# Side-chain requirements for a minibinder against a bacterial plasmid stabilization protein

The binder covers a largely helical face of its target, a bacterial plasmid stabilization protein. Two target helices and the adjoining N-terminal strand present a band of aromatic and aliphatic side chains, bordered by charged and polar ones.

Target sequence: MRLAWQSQAKVEFVEALKYYRDQAGLDIARDFNQATMQAAQRLLDYPEMGAQTGHGARRFVLHDYPYTLVYRVMPETIIIVAVAHHSRRPGYWAGRR

Starting minibinder, 63 residues: MPPANMSKKQRKERRVRLAKGQVSPLSDVLEEWIKSGASSDDIAFLALIVKDQKAHVERLKAQ

Every structure and binding effect described here is a computational prediction rather than a measurement.

The binder consists of an N-terminal loop and two helices. The loop rests against target Tyr46, the first helix runs from target Asp45 past Met37 and Phe13 to Val14, and the second returns by way of target Lys18, Arg21, Arg30 and Asn33. Each round applies one or more mutations to the incumbent, the best design so far, and they are carried forward only if the variant improves on it.

## The ends of the helices and the central face

Round 1 introduces K20Q and W33Y, and the predicted verdict is an equivalent binder, so the starting design stays. Binder position 20 has no stable contact with either side chain. Tyr33 preserves the packing of Trp33 against target Val14, adds packing on Lys18 and hydrogen bonds to Glu15 and Lys18. Such bonds compete with water and may be worth little, or may be offset by the loss of a backbone hydrogen bond to target Leu3.

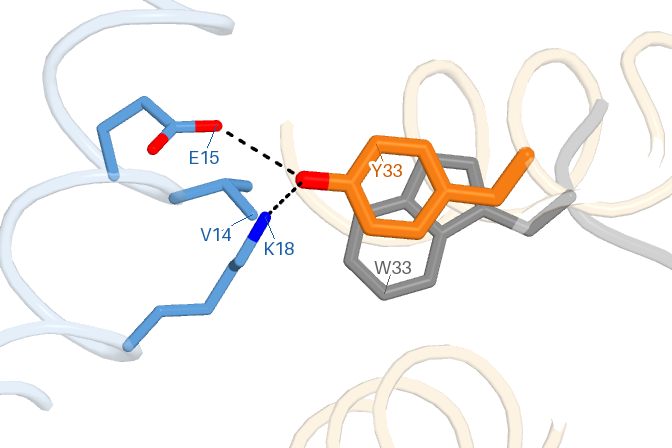
W33Y beside target Val14, Glu15 and Lys18, with the old side chain in gray, the new one in orange and target residues in blue. Throughout, dashed lines are the polar contacts of just the one model drawn; only those that persist from model to model count as bonds in the text.

With H56L in round 2, predicted affinity is higher, and the variant becomes the incumbent. In the binder's second helix, His56 lies against target Met37 and Gln38 and hydrogen bonds to Gln41; leucine keeps only Met37. A nonpolar side chain plausibly suits this methionine better, and binder Leu18 also gains packing against target Met37 and Ala40.

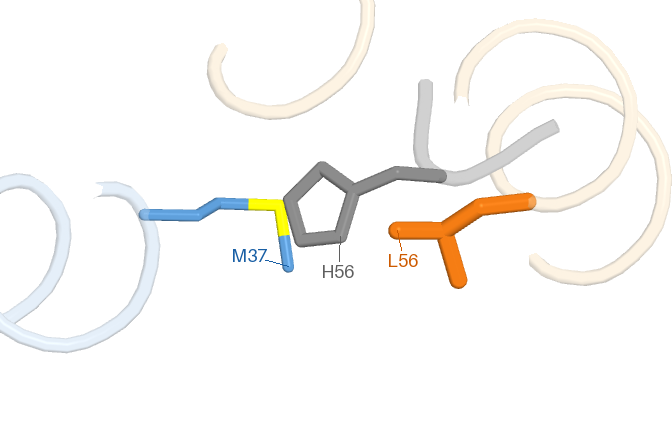
H56L beside target Met37, with the old binder superimposed on the new pose.

The V29F and D52Y variant of round 3 is predicted to bind far worse. Binder Phe29 trades target Val14 for Trp5 and Phe13 while keeping Lys10, and binder Tyr52 merely leans on target Arg30, where aspartate forms a salt bridge. The binder shifts as well. Central crowding, the lost charge pair or both could be responsible.

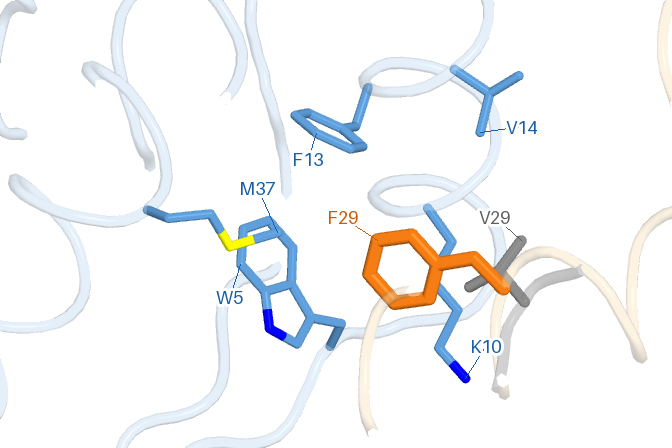
V29F among target Trp5, Lys10, Phe13 and Val14, with the old binder superimposed on the new pose.

Round 4 combines L26N, V29A and D42E, and modelled binding moves sharply downward. Binder Asn26 sets a polar amide against target Phe13 in place of leucine, while Ala29 loses target Lys10 and only grazes Val14. Binder Glu42 keeps the salt bridge to target Arg21 but not that to Lys18. The pose moves, perhaps because hydrophobic and ionic anchors weaken together.

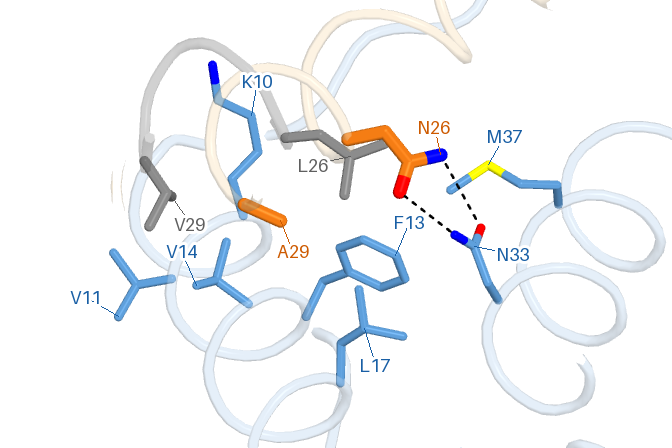
L26N and V29A near target Lys10, Phe13, Val14 and Leu17.

## The target's strand and the flanking contacts

In round 5, A4E, G21Q and D52E give a better predicted binder than the incumbent, and all three are carried forward. Binder Glu4 hydrogen bonds to target Tyr46, where alanine has no lasting contact. Binder Gln21 exchanges glycine's backbone bond to target Trp5 for packing on Arg2 and Leu3 and a hydrogen bond to the Leu3 backbone. Glu52 preserves the bridge to target Arg30. The added peripheral contacts may explain the gain, although no mutation is isolated.

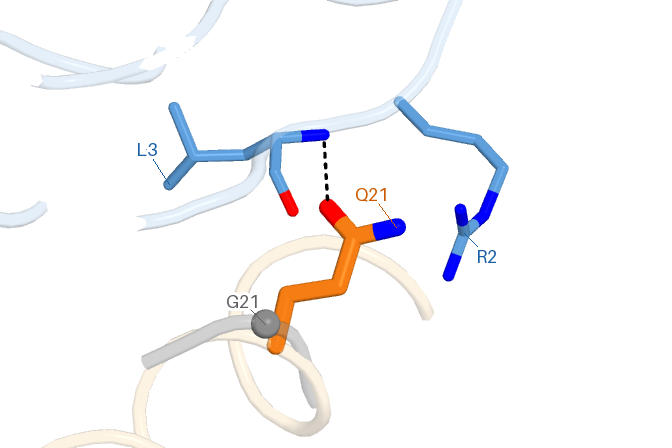
G21Q beside target Arg2 and Leu3.

Relative to the new incumbent, W33L and L48M in round 6 are predicted to disfavor complex formation. Binder Trp33 covers target Val14 and Lys18, whereas the smaller leucine holds neither. Binder position 48 moves from target Leu26 to Arg30. Since tyrosine at position 33 is tolerated in round 1, the missing aromatic ring is a reasonable suspect.

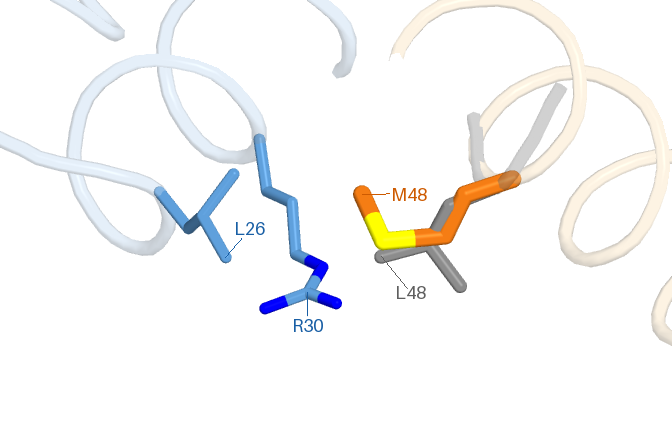
L48M with target Leu26 and Arg30.

For E4D, R15K and L26P in round 7, the computed verdict is a severely impaired binder. The mutated positions lose, respectively, the hydrogen bond to target Tyr46, a marginal contact with Gln41 and the packing on Phe13, and the binder is displaced. Proline lacks a backbone amide hydrogen, so a second one directly after binder Pro25 may also distort the first helix.

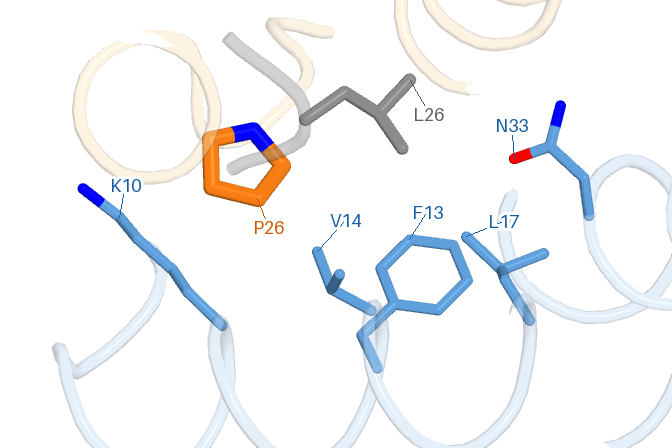
L26P near target Lys10, Phe13, Val14 and Leu17.

With M1D and F45L in round 8, expected affinity is much lower. Binder Phe45 spans target Leu17, Lys18, Arg21, Leu26 and Ala29, and leucine fails to reach the last two. At binder position 1, aspartate gives up methionine's faint contact with target Asp45. Incomplete coverage of the broad patch seems the likelier cause, though an acid near Asp45 could contribute.

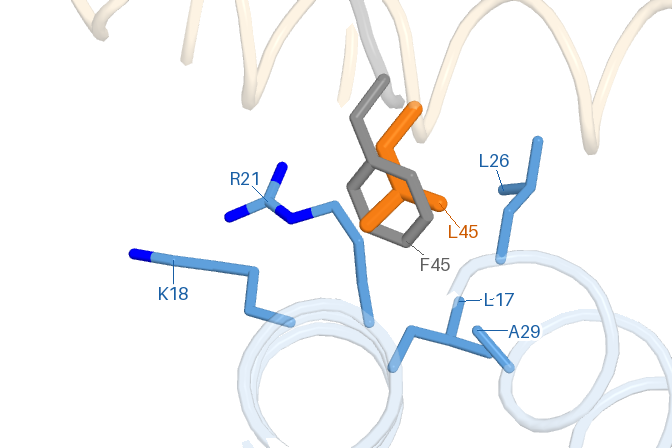
F45L against target Leu17, Lys18, Arg21, Leu26 and Ala29.

## Along the binder's first helix

The L18E, P25T and D28N variant of round 9 is predicted to bind much worse. Binder Glu18 leaves target Met37 and Gln41 for Arg2, Leu3 and Leu44. Thr25 retains target Lys10 but loses Trp5 and Phe13, and neutral Asn28 gives up the salt bridge to that lysine. The new strand contacts apparently cannot repay these central losses.

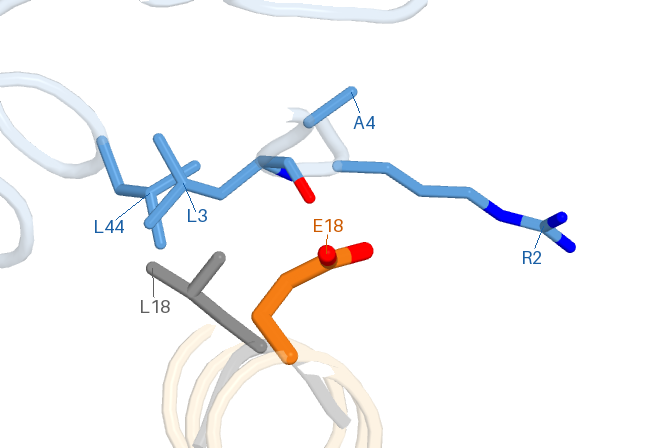
L18E near target Arg2, Leu3 and Leu44, with the old binder superimposed on the new pose.

Round 10 brings P25I, E52D and Q53A, and modelled binding moves in neither direction, leaving the incumbent in place. Binder Ile25 keeps target Trp5 and Lys10 but not Phe13, Asp52 still pairs with target Arg30, and Ala53 loses the hydrogen bond to target Asn33. Unless the effects cancel, that bond is dispensable and either acid serves at position 52.

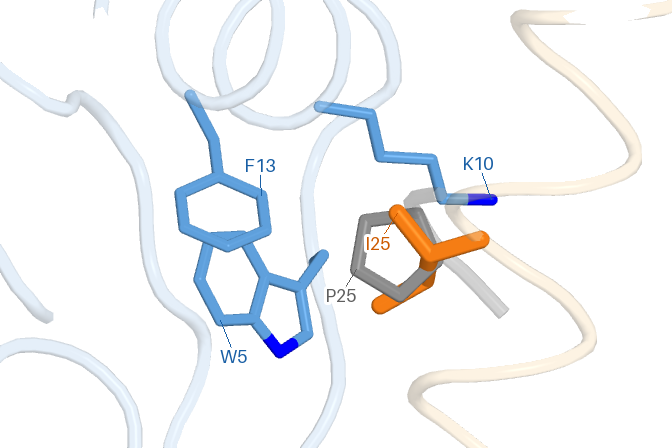
P25I beside target Trp5, Lys10 and Phe13.

In round 11, R17L gives about as good a predicted binder as the incumbent and is not retained. Arginine and leucine alike only brush target Met1, which suggests that this binder position is too peripheral for its chemistry to matter much.

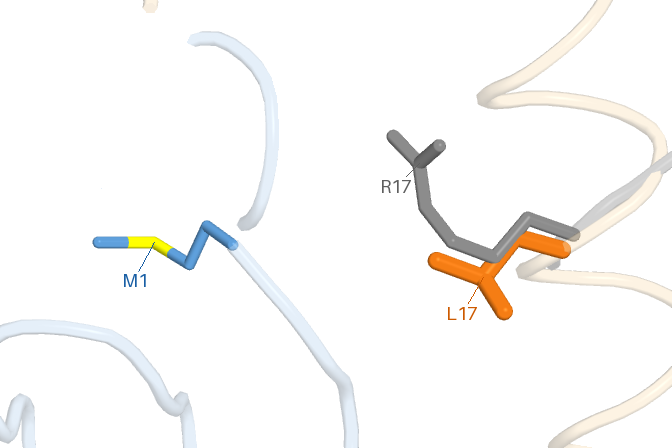
R17L beside target Met1.

## The charged borders and the second helix

R14I and E52M, in round 12, are predicted to disfavor complex formation strongly. Binder Arg14 rests on target Gln41 and pairs with Asp45, and isoleucine does neither. Binder Met52 touches target Arg30 but cannot balance its charge. The removal of two salt bridges probably accounts for the result, in unknown proportions.

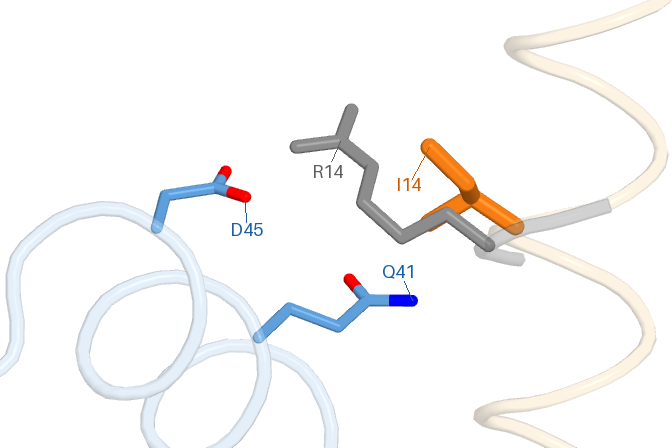
R14I with target Gln41 and Asp45.

Round 13 pairs L46Y with E52D, and the predicted verdict is a greatly impaired binder. The direct contacts do not explain this: binder position 46 still meets target Val14, and the bridge to target Arg30 survives. Because E52D is tolerated in round 10, suspicion falls on the tyrosine, whose bulk or hydroxyl may fit poorly in nonpolar surroundings.

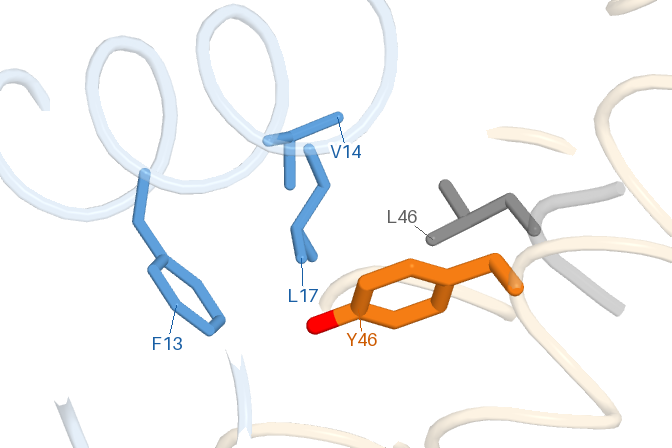
L46Y near target Phe13, Val14 and Leu17.

With P3E and A19L in round 14, computed affinity is far lower. Binder Pro3 lies against target Asp45 and Tyr46, whereas glutamate loses that packing and brings a like charge close to Asp45, which is presumably repulsive. Binder position 19 loses only a glancing contact with target Met37, although nearby Gln22 also loses its hydrogen bonds to target Asn33.

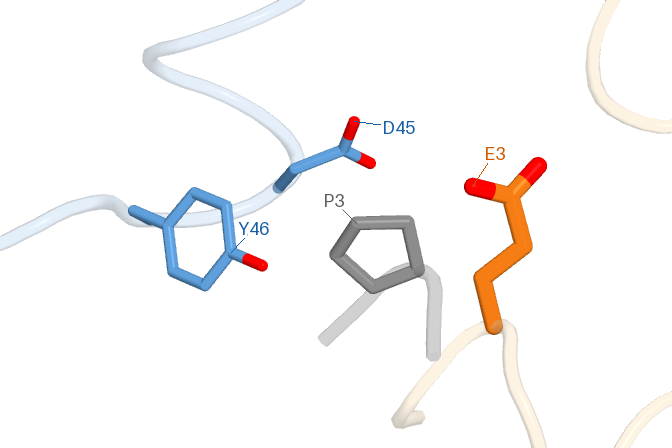
P3E beside target Asp45 and Tyr46.

The D28E, F45Y and I49T variant of round 15 is predicted to bind far worse, and it cannot be placed reliably on the target. In the incumbent, Asp28 pairs with target Lys10, Phe45 covers the patch around target Leu17, and Ile49 skims target Leu26, Arg30 and Asn33. Two new hydroxyls may be unwelcome there, but no dependable contacts exist to support that inference.

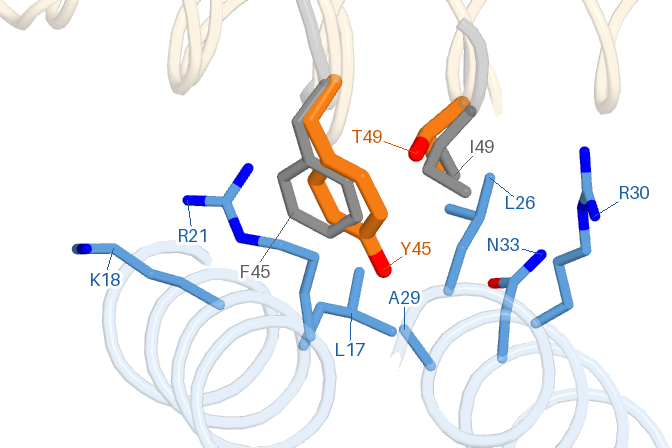
F45Y and I49T near target Leu17, Arg21, Leu26, Arg30 and Asn33, with the variant superimposed on the earlier design's pose.

## Between the target's strand and helices

Round 16 combines Q21M, E52W and Q53E, and predicted binding falls steeply. Binder Met21 abandons target Arg2 and Leu3 and scarcely reaches Gln41. Trp52 spreads over target Leu26, Ala29, Arg30 and Asn33 at the cost of the salt bridge, while Glu53 replaces a hydrogen bond with packing on target Asn33 and Met37. The binder repositions, and the added packing seems a poor substitute for the lost polar interactions.

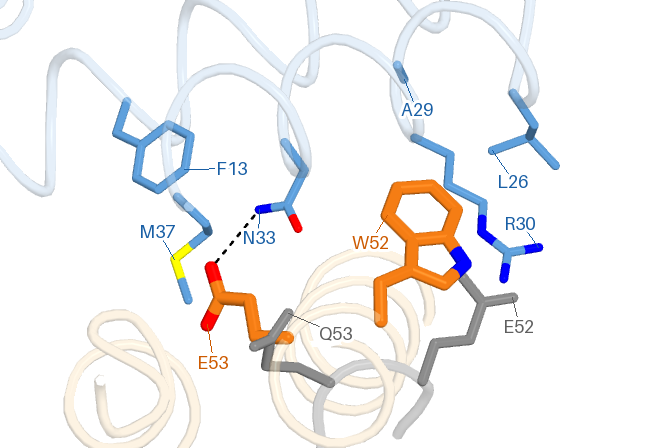
E52W and Q53E with target Leu26, Ala29, Arg30, Asn33 and Met37.

In round 17, P2W, Q21V and L46F give a far worse predicted binder, with no trustworthy bound arrangement. In the incumbent, these positions contact target Tyr46, the Arg2–Leu3 segment and Val14, respectively. Valine cannot reproduce glutamine's side-chain hydrogen bond, and position 46 again receives a ring, but the cause remains unresolved.

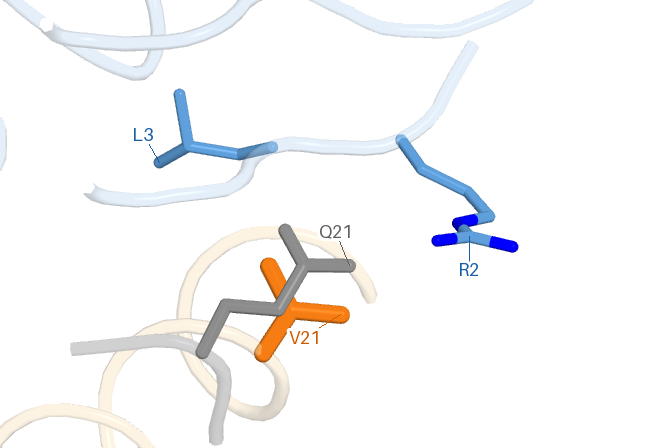
Q21V beside target Arg2 and Leu3.

Relative to the incumbent, Q22F and P25A in round 18 are predicted to favor complex formation, and both are kept. Binder Gln22 hydrogen bonds to target Asn33 and touches Met37, whereas phenylalanine settles among target Leu3, Trp5, Phe13, Thr36, Met37 and Ala40. Binder Ala25 keeps target Trp5 and Lys10 while releasing Phe13. Filling this hydrophobic pocket plausibly outweighs the lost hydrogen bonds, and alanine may make room or regularize the helix; the two effects cannot be separated.

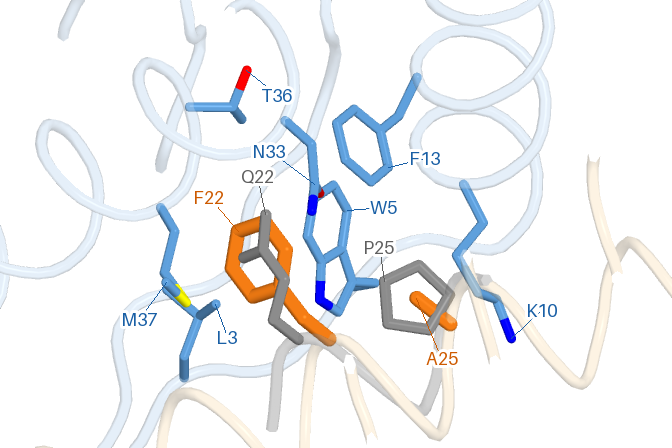
Q22F and P25A among target Leu3, Trp5, Lys10, Phe13, Thr36 and Met37.

## The interface as a whole

The best design carries A4E, G21Q, Q22F, P25A, D52E and H56L. It is predicted to bind far better than the starting design, and its interface is modelled with confidence.

Final sequence: MPPENMSKKQRKERRVRLAKQFVSALSDVLEEWIKSGASSDDIAFLALIVKEQKALVERLKAQ

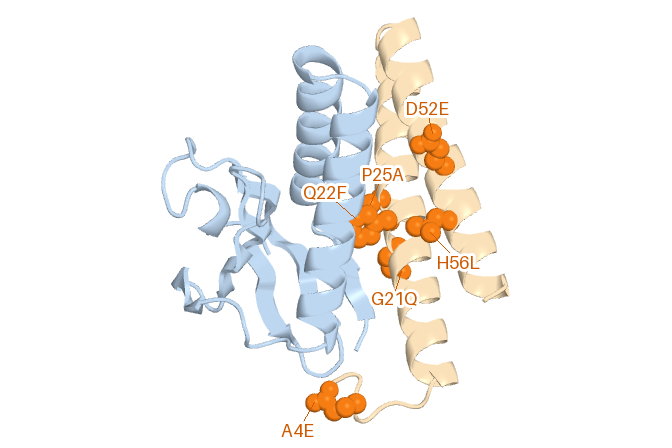
The final complex, with the target in pale blue, the binder in pale orange and side chains that differ from the start as orange spheres.

Most mutations arrive in groups, so preferences at single positions remain inferences. The predictions favor a nonpolar center: binder Phe22 in the pocket lined by target Trp5 and Phe13, binder Leu18 and Leu56 around target Met37, binder Leu26 on target Phe13, and binder Val29 and Leu46 on target Val14. Aromatic rings appear suited to binder position 33, over target Val14 and Lys18, and to position 45, where phenylalanine covers the patch around target Leu17.

Around this center, the predictions favor complementary charges: binder Arg14 against target Asp45, Asp28 against target Lys10, Asp42 against target Lys18 and Arg21, and an acid at position 52 against target Arg30. In the binder's loop, Pro3 and Glu4 engage target Tyr46. Binder positions 17, 20 and 53 look more permissive.

The predictions disfavor variants that break these salt bridges, bring an acid near target Asp45, put polar residues at binder positions 18 or 26, introduce proline at 26, or enlarge positions 29 and 46 to aromatic rings.